# A nanobody against the helix and loop surface of an ArsR-type protein

A phenylalanine on one of the target's helices offered a broad, nonpolar ring for a binder to rest against, with a proline nearby and polar and charged side chains all around. The target was an HTH arsR-type domain-containing protein from Fluviicola sp. RIFCSPHIGHO2_12_FULL_43_24, and the binder was a nanobody of 117 residues.

Target sequence: MGASKIKVFTASQKSFARVAKAIGHPARVAIIQHLSKENSATNTTLIELTNLSKATVHQHLQELVSAGLIAGTFIGNRHYYRLLPSAFERIENLKRVIGI

Starting nanobody: QVQLQESGGGLVQPGGSLRLSCAASGFASRPYIMRWYRQAPGEEREFVAFISPYSLYTNYADSVKGRFTISRDNGKNTLYLQMNSLKPEDTAVYFCVATGETQPSSWGQGTQVTVSS

Co-folded model of the target and the binder:
């Protein structure tokens, strides 16, 4: 009974877990809060906001991108991040999945 | 592409009210994030208010909380900013900003609000 296939999780359970994991860190919450106020921000601005290393902020940004909460865009030589409208759909779906 | 047109600005006395509108066109069927910014002469643009695609979440700059209300009418693709208890410090050009899923943010041309005796 050690097989990895004892239970197969649903797509909604997996999506819930990805989003919840992505927002489960104070630095990532701070990034989302900033992007709710500012329509975009560079990685440099987000490094200053969090007082974390460039490498650590990059990891946080990738977690948020992978969860579909933010997107990066190059404008000229600068890499800007923005909060995605679909992030709010994902948050509303969390409520539905857990019944609240 | 996406086009935004602000209206409703003007001259008003301190303590007065104005309602700004922002008509949006050129969006696909996807929802969008909407914000208001303002810029006073010689100042950087500053955040004023935010509304989520489904109008469930709003946020405001501290300087306007309790006086300004952001809302939207998705049926008319129109964003509003109700501005009450206006102060001379609220004098600025007000911009609406829309953020879509696939495009960077789009900005309107702005509407002037002047609060003066």
């Amino acid at each position: 009974m050690g097989a990895s296939k004892i239970k197969v999780f649903t797509a909604s359970q997996k999506s819930f877990a990805r989003v919840a994991k992505a927002i489960g860190h104070p630095a990532r919450v701070a990034i989302i809060q900033h992007l709710s106020k500012e329509n975009s921000a560079t990685n440099t601005t987000l490094i200053e906001l969090t007082n974390l290393s460039k490498a650590t902020v990059h990891q946080h940004l990738q977690e948020l991108v992978s969860a579909g909460l933010i997107a990066g865009t190059f404008i000229g030589n600068r890499h800007y991040y923005r909060l995605l409208p679909s992030a709010f759909e994902r948050i509303e779906n969390l409520k539905r999945v857990i019944g609240i | 592409q996406v086009q935004l047109q602000e209206s409703g600005g003007g001259l008003v006395q301190p303590g007065g009210s104005l309602r700004l509108s922002c008509a949006a066109s050129g969006f696909a069927s996807r929802p969008y994030i909407m914000r208001w910014y303002r810029q006073a002469p010689g100042e950087e643009r500053e955040f004023v208010a935010f509304i989520s695609p489904y109008s469930l979440y709003t946020n405001y700059a501290d300087s306007v909380k309790g006086r300004f209300t952001i809302s939207r009418d998705n049926g008319k693709n129109t964003l509003y900013l109700q501005m009450n208890s206006l102060k001379p410090e609220d004098t600025a050009v007000y911009f609406c900003v829309a953020t879509g899923e696939t495009q960077p943010s789009s900005w309107g041309q702005g509407t002037q609000v002047t609060v003066s005796s």

All structures and binding changes described here were predicted by computation, not observed in experiments. Residues are numbered sequentially along each chain, without an antibody numbering scheme.

In the starting model, that phenylalanine, Phe88, was covered by the binder's Ile33 and several CDR2 residues. CDR3 ran along the target from Arg82 to Ser86, while the binder's Arg35 and Tyr37 met the stretch from target Leu35 to Asn39, where a helix gave way to a loop. Each mutant was made from the best design so far and compared with it.

## The CDR1 and CDR2 rim

P31S replaced a CDR1 proline that only grazed the target's Pro85 and Glu89. Its predicted effect on binding, judged against the starting design, was an improvement, and it was carried forward.

Ser31 still brushed Pro85. Elsewhere, binder Tyr54 lost its contacts with target Glu89, and binder Tyr57 its hydrogen bond to target Lys95. These losses did not explain the gain, though removing proline's ring may have let the loop relax.

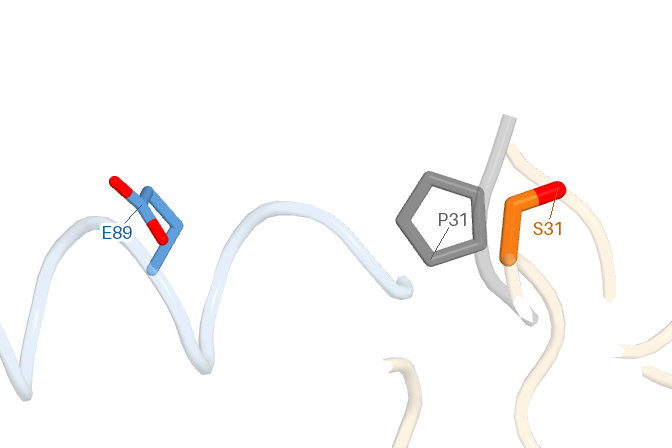
P31S near target Glu89, with the old side chain in gray, the new one in orange and the target residue in blue. In every panel, a dashed line is a polar contact in that particular model; the description keeps to bonds found in a majority of the models.

L56G removed a CDR2 leucine that had no lasting target contact in the best design so far. Under this mutation, the modelled interaction was favoured, and Gly56 was kept.

The glycine made no steady contact either, but its neighbour Ser55 gained a hydrogen bond to target Glu92, while binder Tyr57 came off target Phe88. Glycine permits unusual backbone angles, so it may have helped by reshaping the turn.

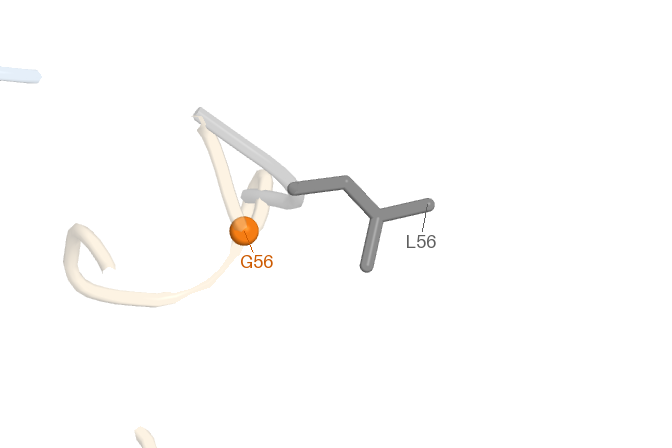
L56G, with no target residue near enough to be drawn.

## Around the target's Lys37 and Arg82

F50V/N59D/T99S/Q103D changed both CDR2 and CDR3. Binder Phe50 had rested on the target's Ser36 and Phe88, and Asn59 had lacked a steady partner. Thr99 had leaned on target Arg82, to which Gln103 bonded through its backbone. In summary, the prediction was an improvement, and all four mutations were adopted.

Asp59 formed a salt bridge with target Lys37, Ser99 hydrogen-bonded to Arg82, and Asp103 kept the backbone bond, whereas Val50 hardly reached Ser36. Binder Arg35 gained hydrogen bonds to target Glu38 and Asn39 as binder Tyr37 gave up some of its own. Added negative charge plausibly suited these two basic target residues, but no single mutation could be credited.

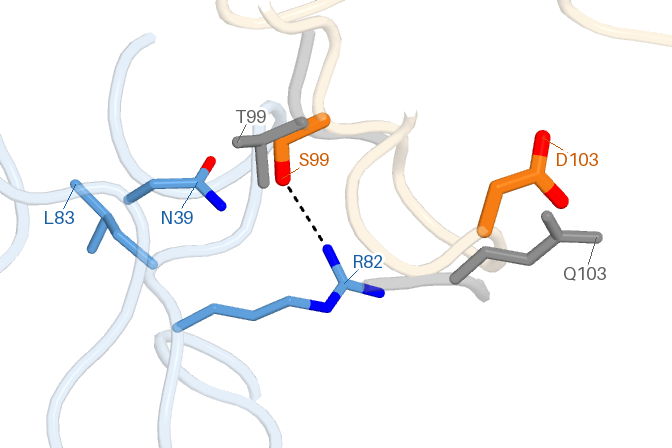
T99S and Q103D beside target Asn39, Arg82 and Leu83.

## CDR1, CDR3 and the tip of CDR2

A28T altered a CDR1 alanine that made no steady contact with the target. In this mutant the computed interaction was essentially preserved, and Ala28 stayed. Threonine found no partner either, presumably because it lay too far away to use its hydroxyl.

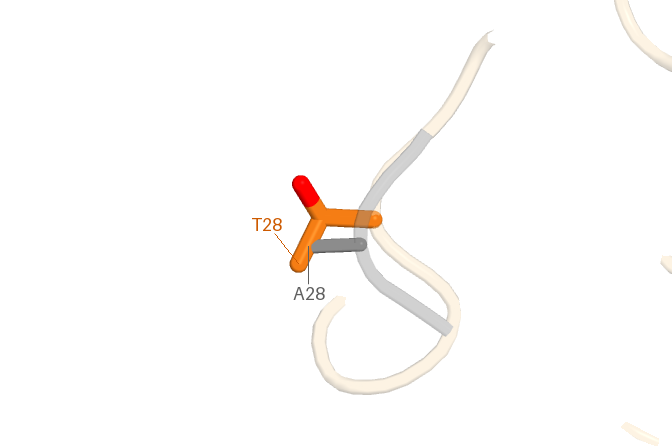
A28T, with no target residue within drawing distance.

G100L put a bulky side chain on a CDR3 glycine whose backbone hydrogen-bonded to target Arg82. The binder's predicted hold on the target was far weaker, and the mutation was dropped.

Leu100 retained the backbone bond, but neighbouring Ser99 lost its bond to Arg82. The loop probably needed glycine's small size or flexibility to lie properly against the target's strand.

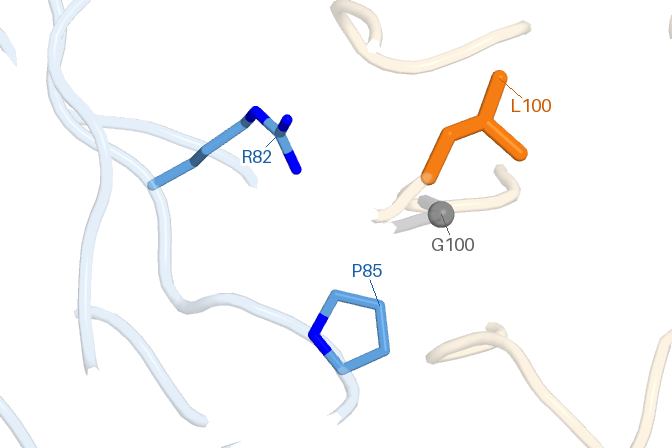
G100L beside target Arg82 and Pro85.

Y54A removed a CDR2 ring that, in the best design so far, again lay against target Glu89. Predicted affinity stayed about level, and Tyr54 was retained. Alanine made no lasting contact, which suggested that the ring's contact had been worth little.

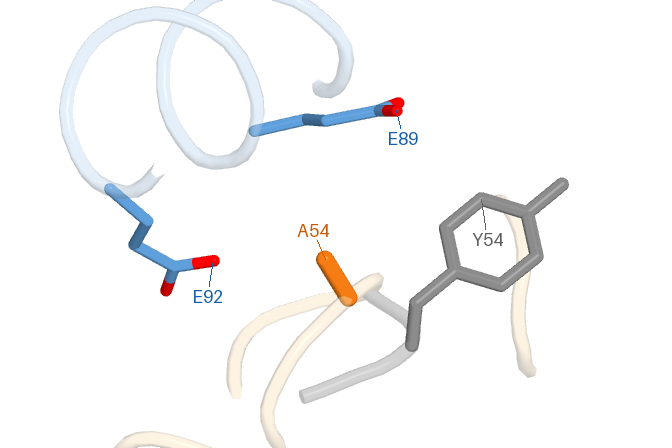
Y54A near target Glu89 and Glu92.

V50F/S55G/D59N/S99E restored two starting residues and replaced two serines. Binder Val50 had skimmed target Ser36, while Ser55, Asp59 and Ser99 had made polar links to target Glu92, Lys37 and Arg82, respectively. The computed effect on binding was a large reduction, and the set was discarded.

Phe50 regained its packing on target Ser36 and Phe88, but Gly55 had no partner. Asn59 bonded to Ser36 and touched Lys37 without a salt bridge, and Glu99 lay against target Asn39 instead of bonding to Arg82. Binder Arg35 also lost part of its network. The combined polar losses likely outweighed the recovered packing.

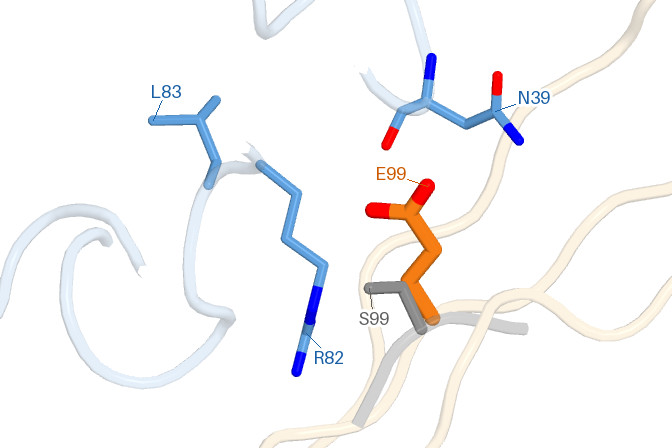
S99E among target Asn39, Arg82 and Leu83.

S29F placed an aromatic ring at a CDR1 position where serine had no stable target contact. The modelled interaction was largely unaffected, so Ser29 remained.

Phe29 did not engage the target. Binder Tyr37 gained a hydrogen bond to target Asn39, while binder Arg35 lost those to Glu38 and Asn39, and binder Ser55 lost its bond to target Glu92. Some of these bonds could apparently be traded at little cost.

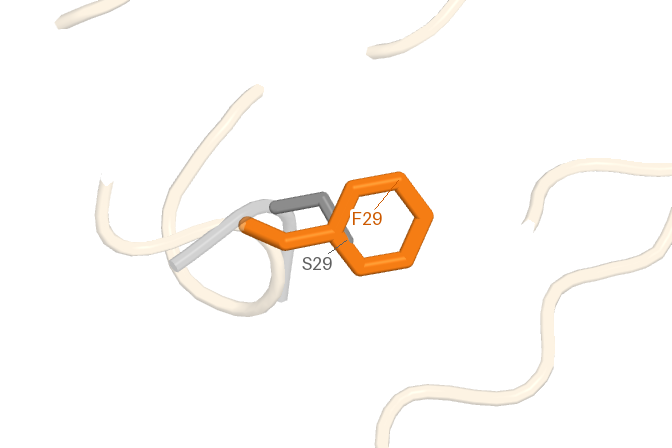
S29F, with no target residue close enough to appear.

## The target's Pro85 and Phe88 patch and its flanks

I33V/S52Q/D59E/D103A involved all three binding loops. Ile33 had nestled against target Pro85 and Phe88, and Ser52 against Phe88. Asp59 had paired with target Lys37, and the backbone of Asp103 with target Arg82. The prediction amounted to a major setback, and none of the mutations was kept.

The mutant could not be placed reliably on the target, so no contacts were available to explain the result. Even conservative swaps such as isoleucine to valine or aspartate to glutamate change a side chain's reach, which may have mattered.

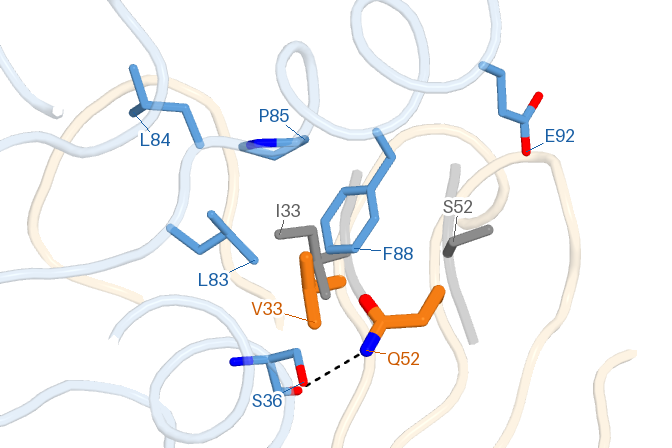
I33V and S52Q with target residues including Ser36, Pro85 and Phe88.

I33Y/Y54I/D59F/D103L changed the same Ile33, Asp59 and Asp103, together with Tyr54, which had rested on target Glu89. The predicted interaction was greatly weakened, and the mutant was set aside.

Again the model settled on no trustworthy arrangement. Tyrosine might have crowded the target's Pro85 and Phe88, and phenylalanine could not form a salt bridge with its Lys37, but neither effect was isolated.

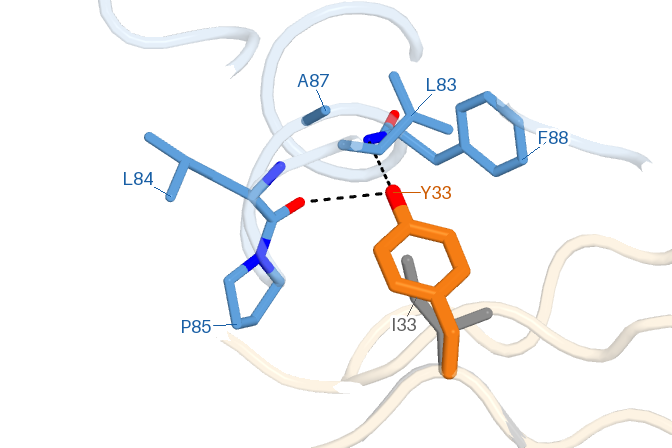
I33Y beside target Leu83, Leu84, Pro85, Ala87 and Phe88.

V50F/Y54S/D59N/S105G replaced binder residues that had, in turn, brushed target Ser36, lain on Glu89, paired with Lys37 and hydrogen-bonded to Asn39. The binder's computed hold was weaker, and the best design so far stood.

Phe50 again covered target Ser36 and Phe88, but Ser54 had no steady partner, and Asn59 and Gly105 only grazed Lys37 and Asn39. New hydrogen bonds from binder Tyr37 and the Pro104 backbone evidently did not compensate. Both mutants carrying V50F/D59N had fared worse, consistent with the salt bridge mattering more than the ring, although other mutations accompanied the pair each time.

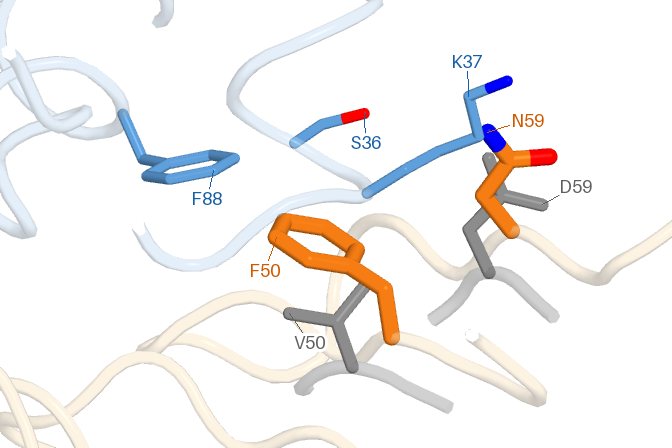
V50F and D59N facing target Ser36, Lys37 and Phe88.

I33L exchanged the CDR1 isoleucine lying on target Pro85 and Phe88 for its isomer. Predicted affinity fell sharply, and Ile33 was kept.

Leucine touched the same two residues, yet binder Ser99 lost its hydrogen bond to target Arg82, and binder Lys65 no longer sat near target Lys37. These distant changes hinted that moving the side chain's branch point had shifted how the whole nanobody sat. Shape appeared to matter here even when size and hydrophobicity were matched.

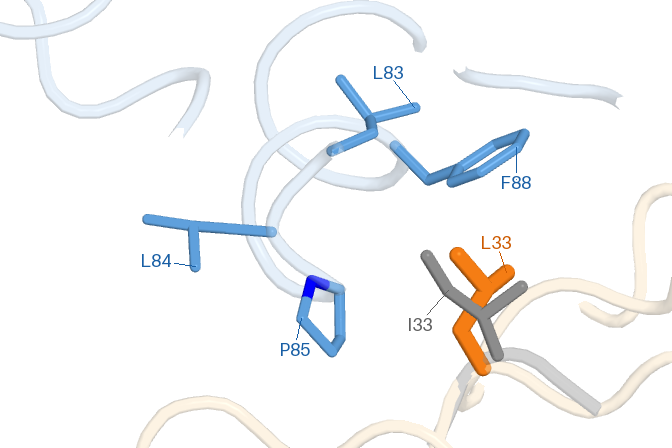
I33L against target Leu83, Leu84, Pro85 and Phe88.

## The edges of CDR1 and CDR3

S31A took the hydroxyl from the binder serine that lightly touched target Pro85. The predicted effect on binding was neutral, and Ser31 stayed. Alanine made the same glancing contact, so the earlier gain from P31S probably owed more to losing proline than to acquiring a hydroxyl.

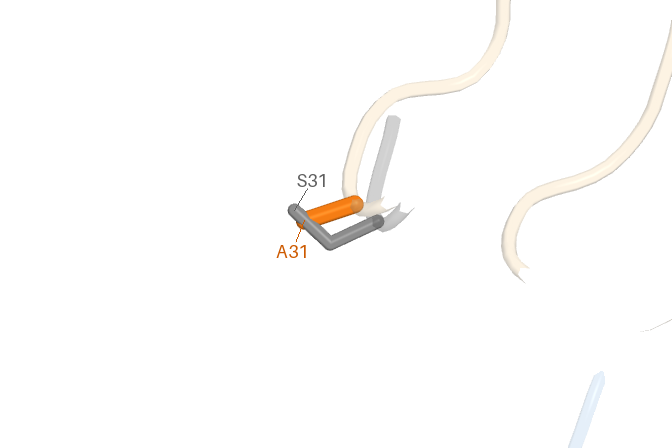
S31A, with no target residue near enough to be shown.

S31D gave that same serine position, at the fringe of target Pro85, a negative charge. The modelled interaction was about the same, and the mutation was not adopted. Aspartate also just skimmed Pro85, and its charge presumably had no partner within reach.

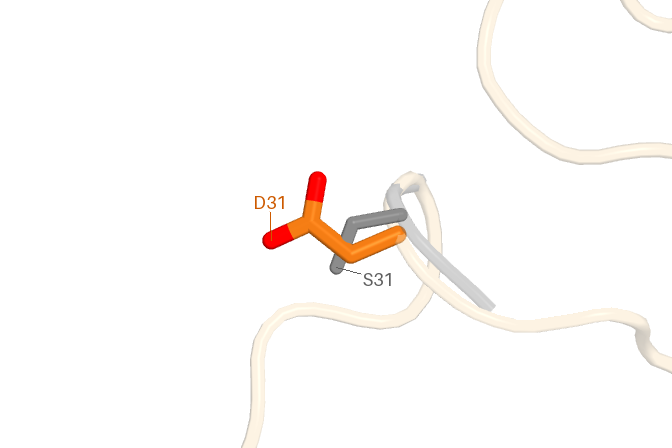
S31D, with no target residue in drawing range.

P104G replaced a CDR3 proline in marginal contact with target Arg82. In summary, the computed change was neutral, and Pro104 remained. Glycine kept the faint contact, suggesting that the loop did not depend on proline's stiffness at this point.

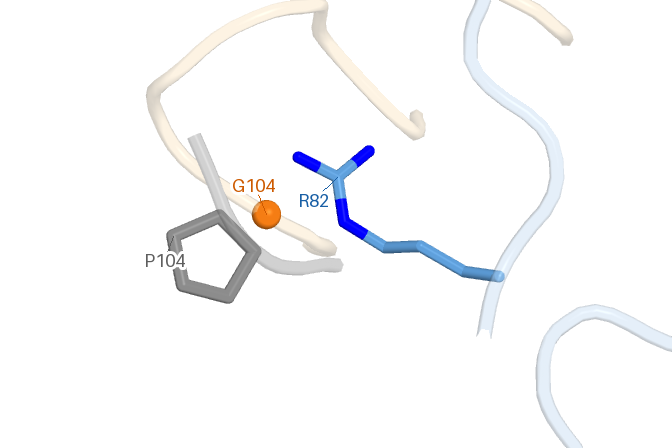
P104G near target Arg82.

## The target's backbone from Leu35 to Asn39

S52Q lengthened a CDR2 residue that sat against target Phe88. The predicted interaction was roughly preserved, and Ser52 was retained.

Gln52 stayed on Phe88 and reached the backbone of target Ser36 with a hydrogen bond, but binder Ile33 and Pro53 lost their packing on the ring. Gain and loss may have cancelled. The result also suggested that S52Q alone had not caused the large drop in the earlier mutant containing it.

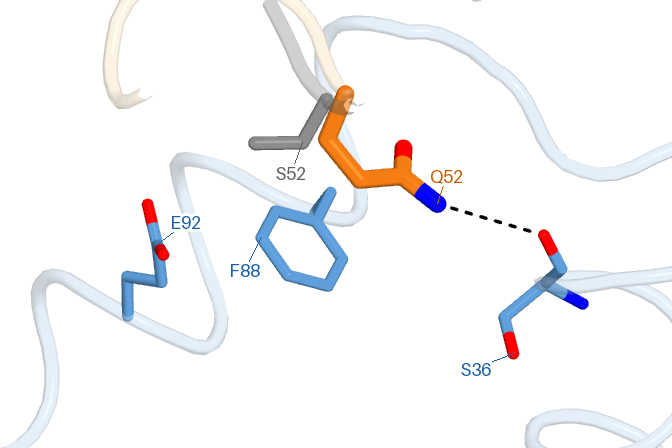
S52Q among target Ser36, Phe88 and Glu92.

R35L/Y54I/E101L/D103G replaced three charged residues and a tyrosine. Binder Arg35 had hydrogen-bonded to the target backbone from Leu35 through Glu38, and to Asn39. Glu101 had touched target Leu84 and bonded to Ser86, the backbones of Glu101 and Asp103 had held target Arg82, and Tyr54 had met target Glu89. The binder's expected hold was far weaker, and the set was rejected.

No dependable bound structure emerged. Leucine cannot reproduce the side-chain hydrogen bonds of arginine or glutamate, which offered a likely reason, though the loss could not be assigned to one mutation.

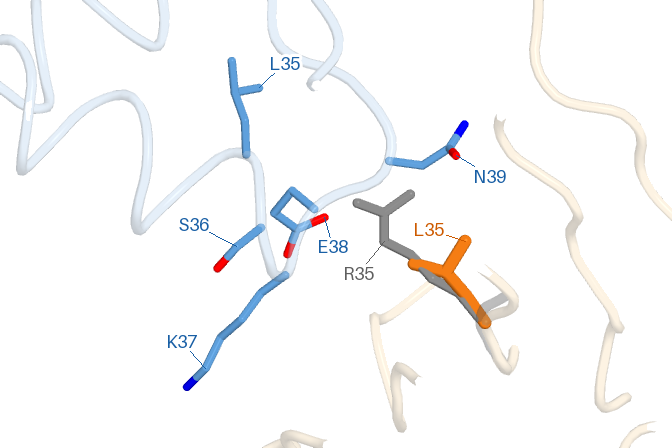
R35L, laid onto the earlier design's pose, with target Leu35, Ser36, Lys37, Glu38 and Asn39.

## What this target wants from a binder

The best design overall carried P31S/F50V/L56G/N59D/T99S/Q103D. It was predicted to bind far better than the starting nanobody, and its interface was modelled with confidence.

Final nanobody: QVQLQESGGGLVQPGGSLRLSCAASGFASRSYIMRWYRQAPGEEREFVAVISPYSGYTDYADSVKGRFTISRDNGKNTLYLQMNSLKPEDTAVYFCVASGETDPSSWGQGTQVTVSS

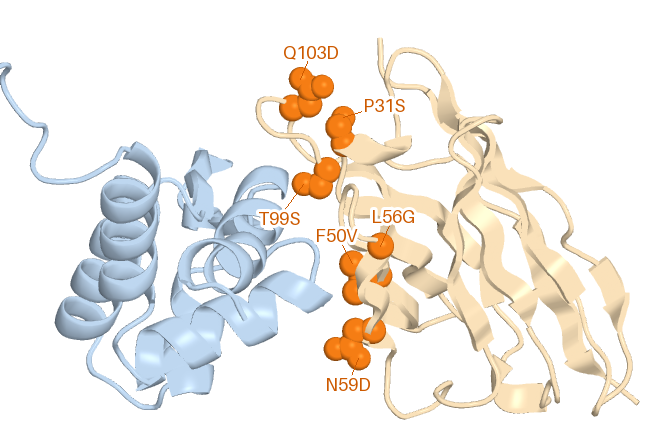
The final complex, with the target in pale blue, the binder in pale orange and the side chains that differ from the start as orange spheres.

The predictions favoured a closely fitted nonpolar contact flanked by polar ones. On the target's Pro85 and Phe88, that meant isoleucine at binder position 33, accompanied by Pro53. Along target Arg82, it meant a small hydrogen-bonding Ser99 followed by Gly100. The best design also set an acidic Asp59 opposite target Lys37, Arg35 against the backbone at the helix end, and Glu101 against target Ser86, although these three binder positions, like 99, were changed only in groups.

At the rim, the predictions favoured glycine over leucine at binder position 56, and serine, alanine or aspartate over proline at 31. Positions 28, 29, 52, 54 and 104 tolerated the single mutations tried, without benefit. The changes to avoid were leucine at 33 or 100, and combinations that stripped away the salt bridge and surrounding hydrogen bonds, even when they added nonpolar packing.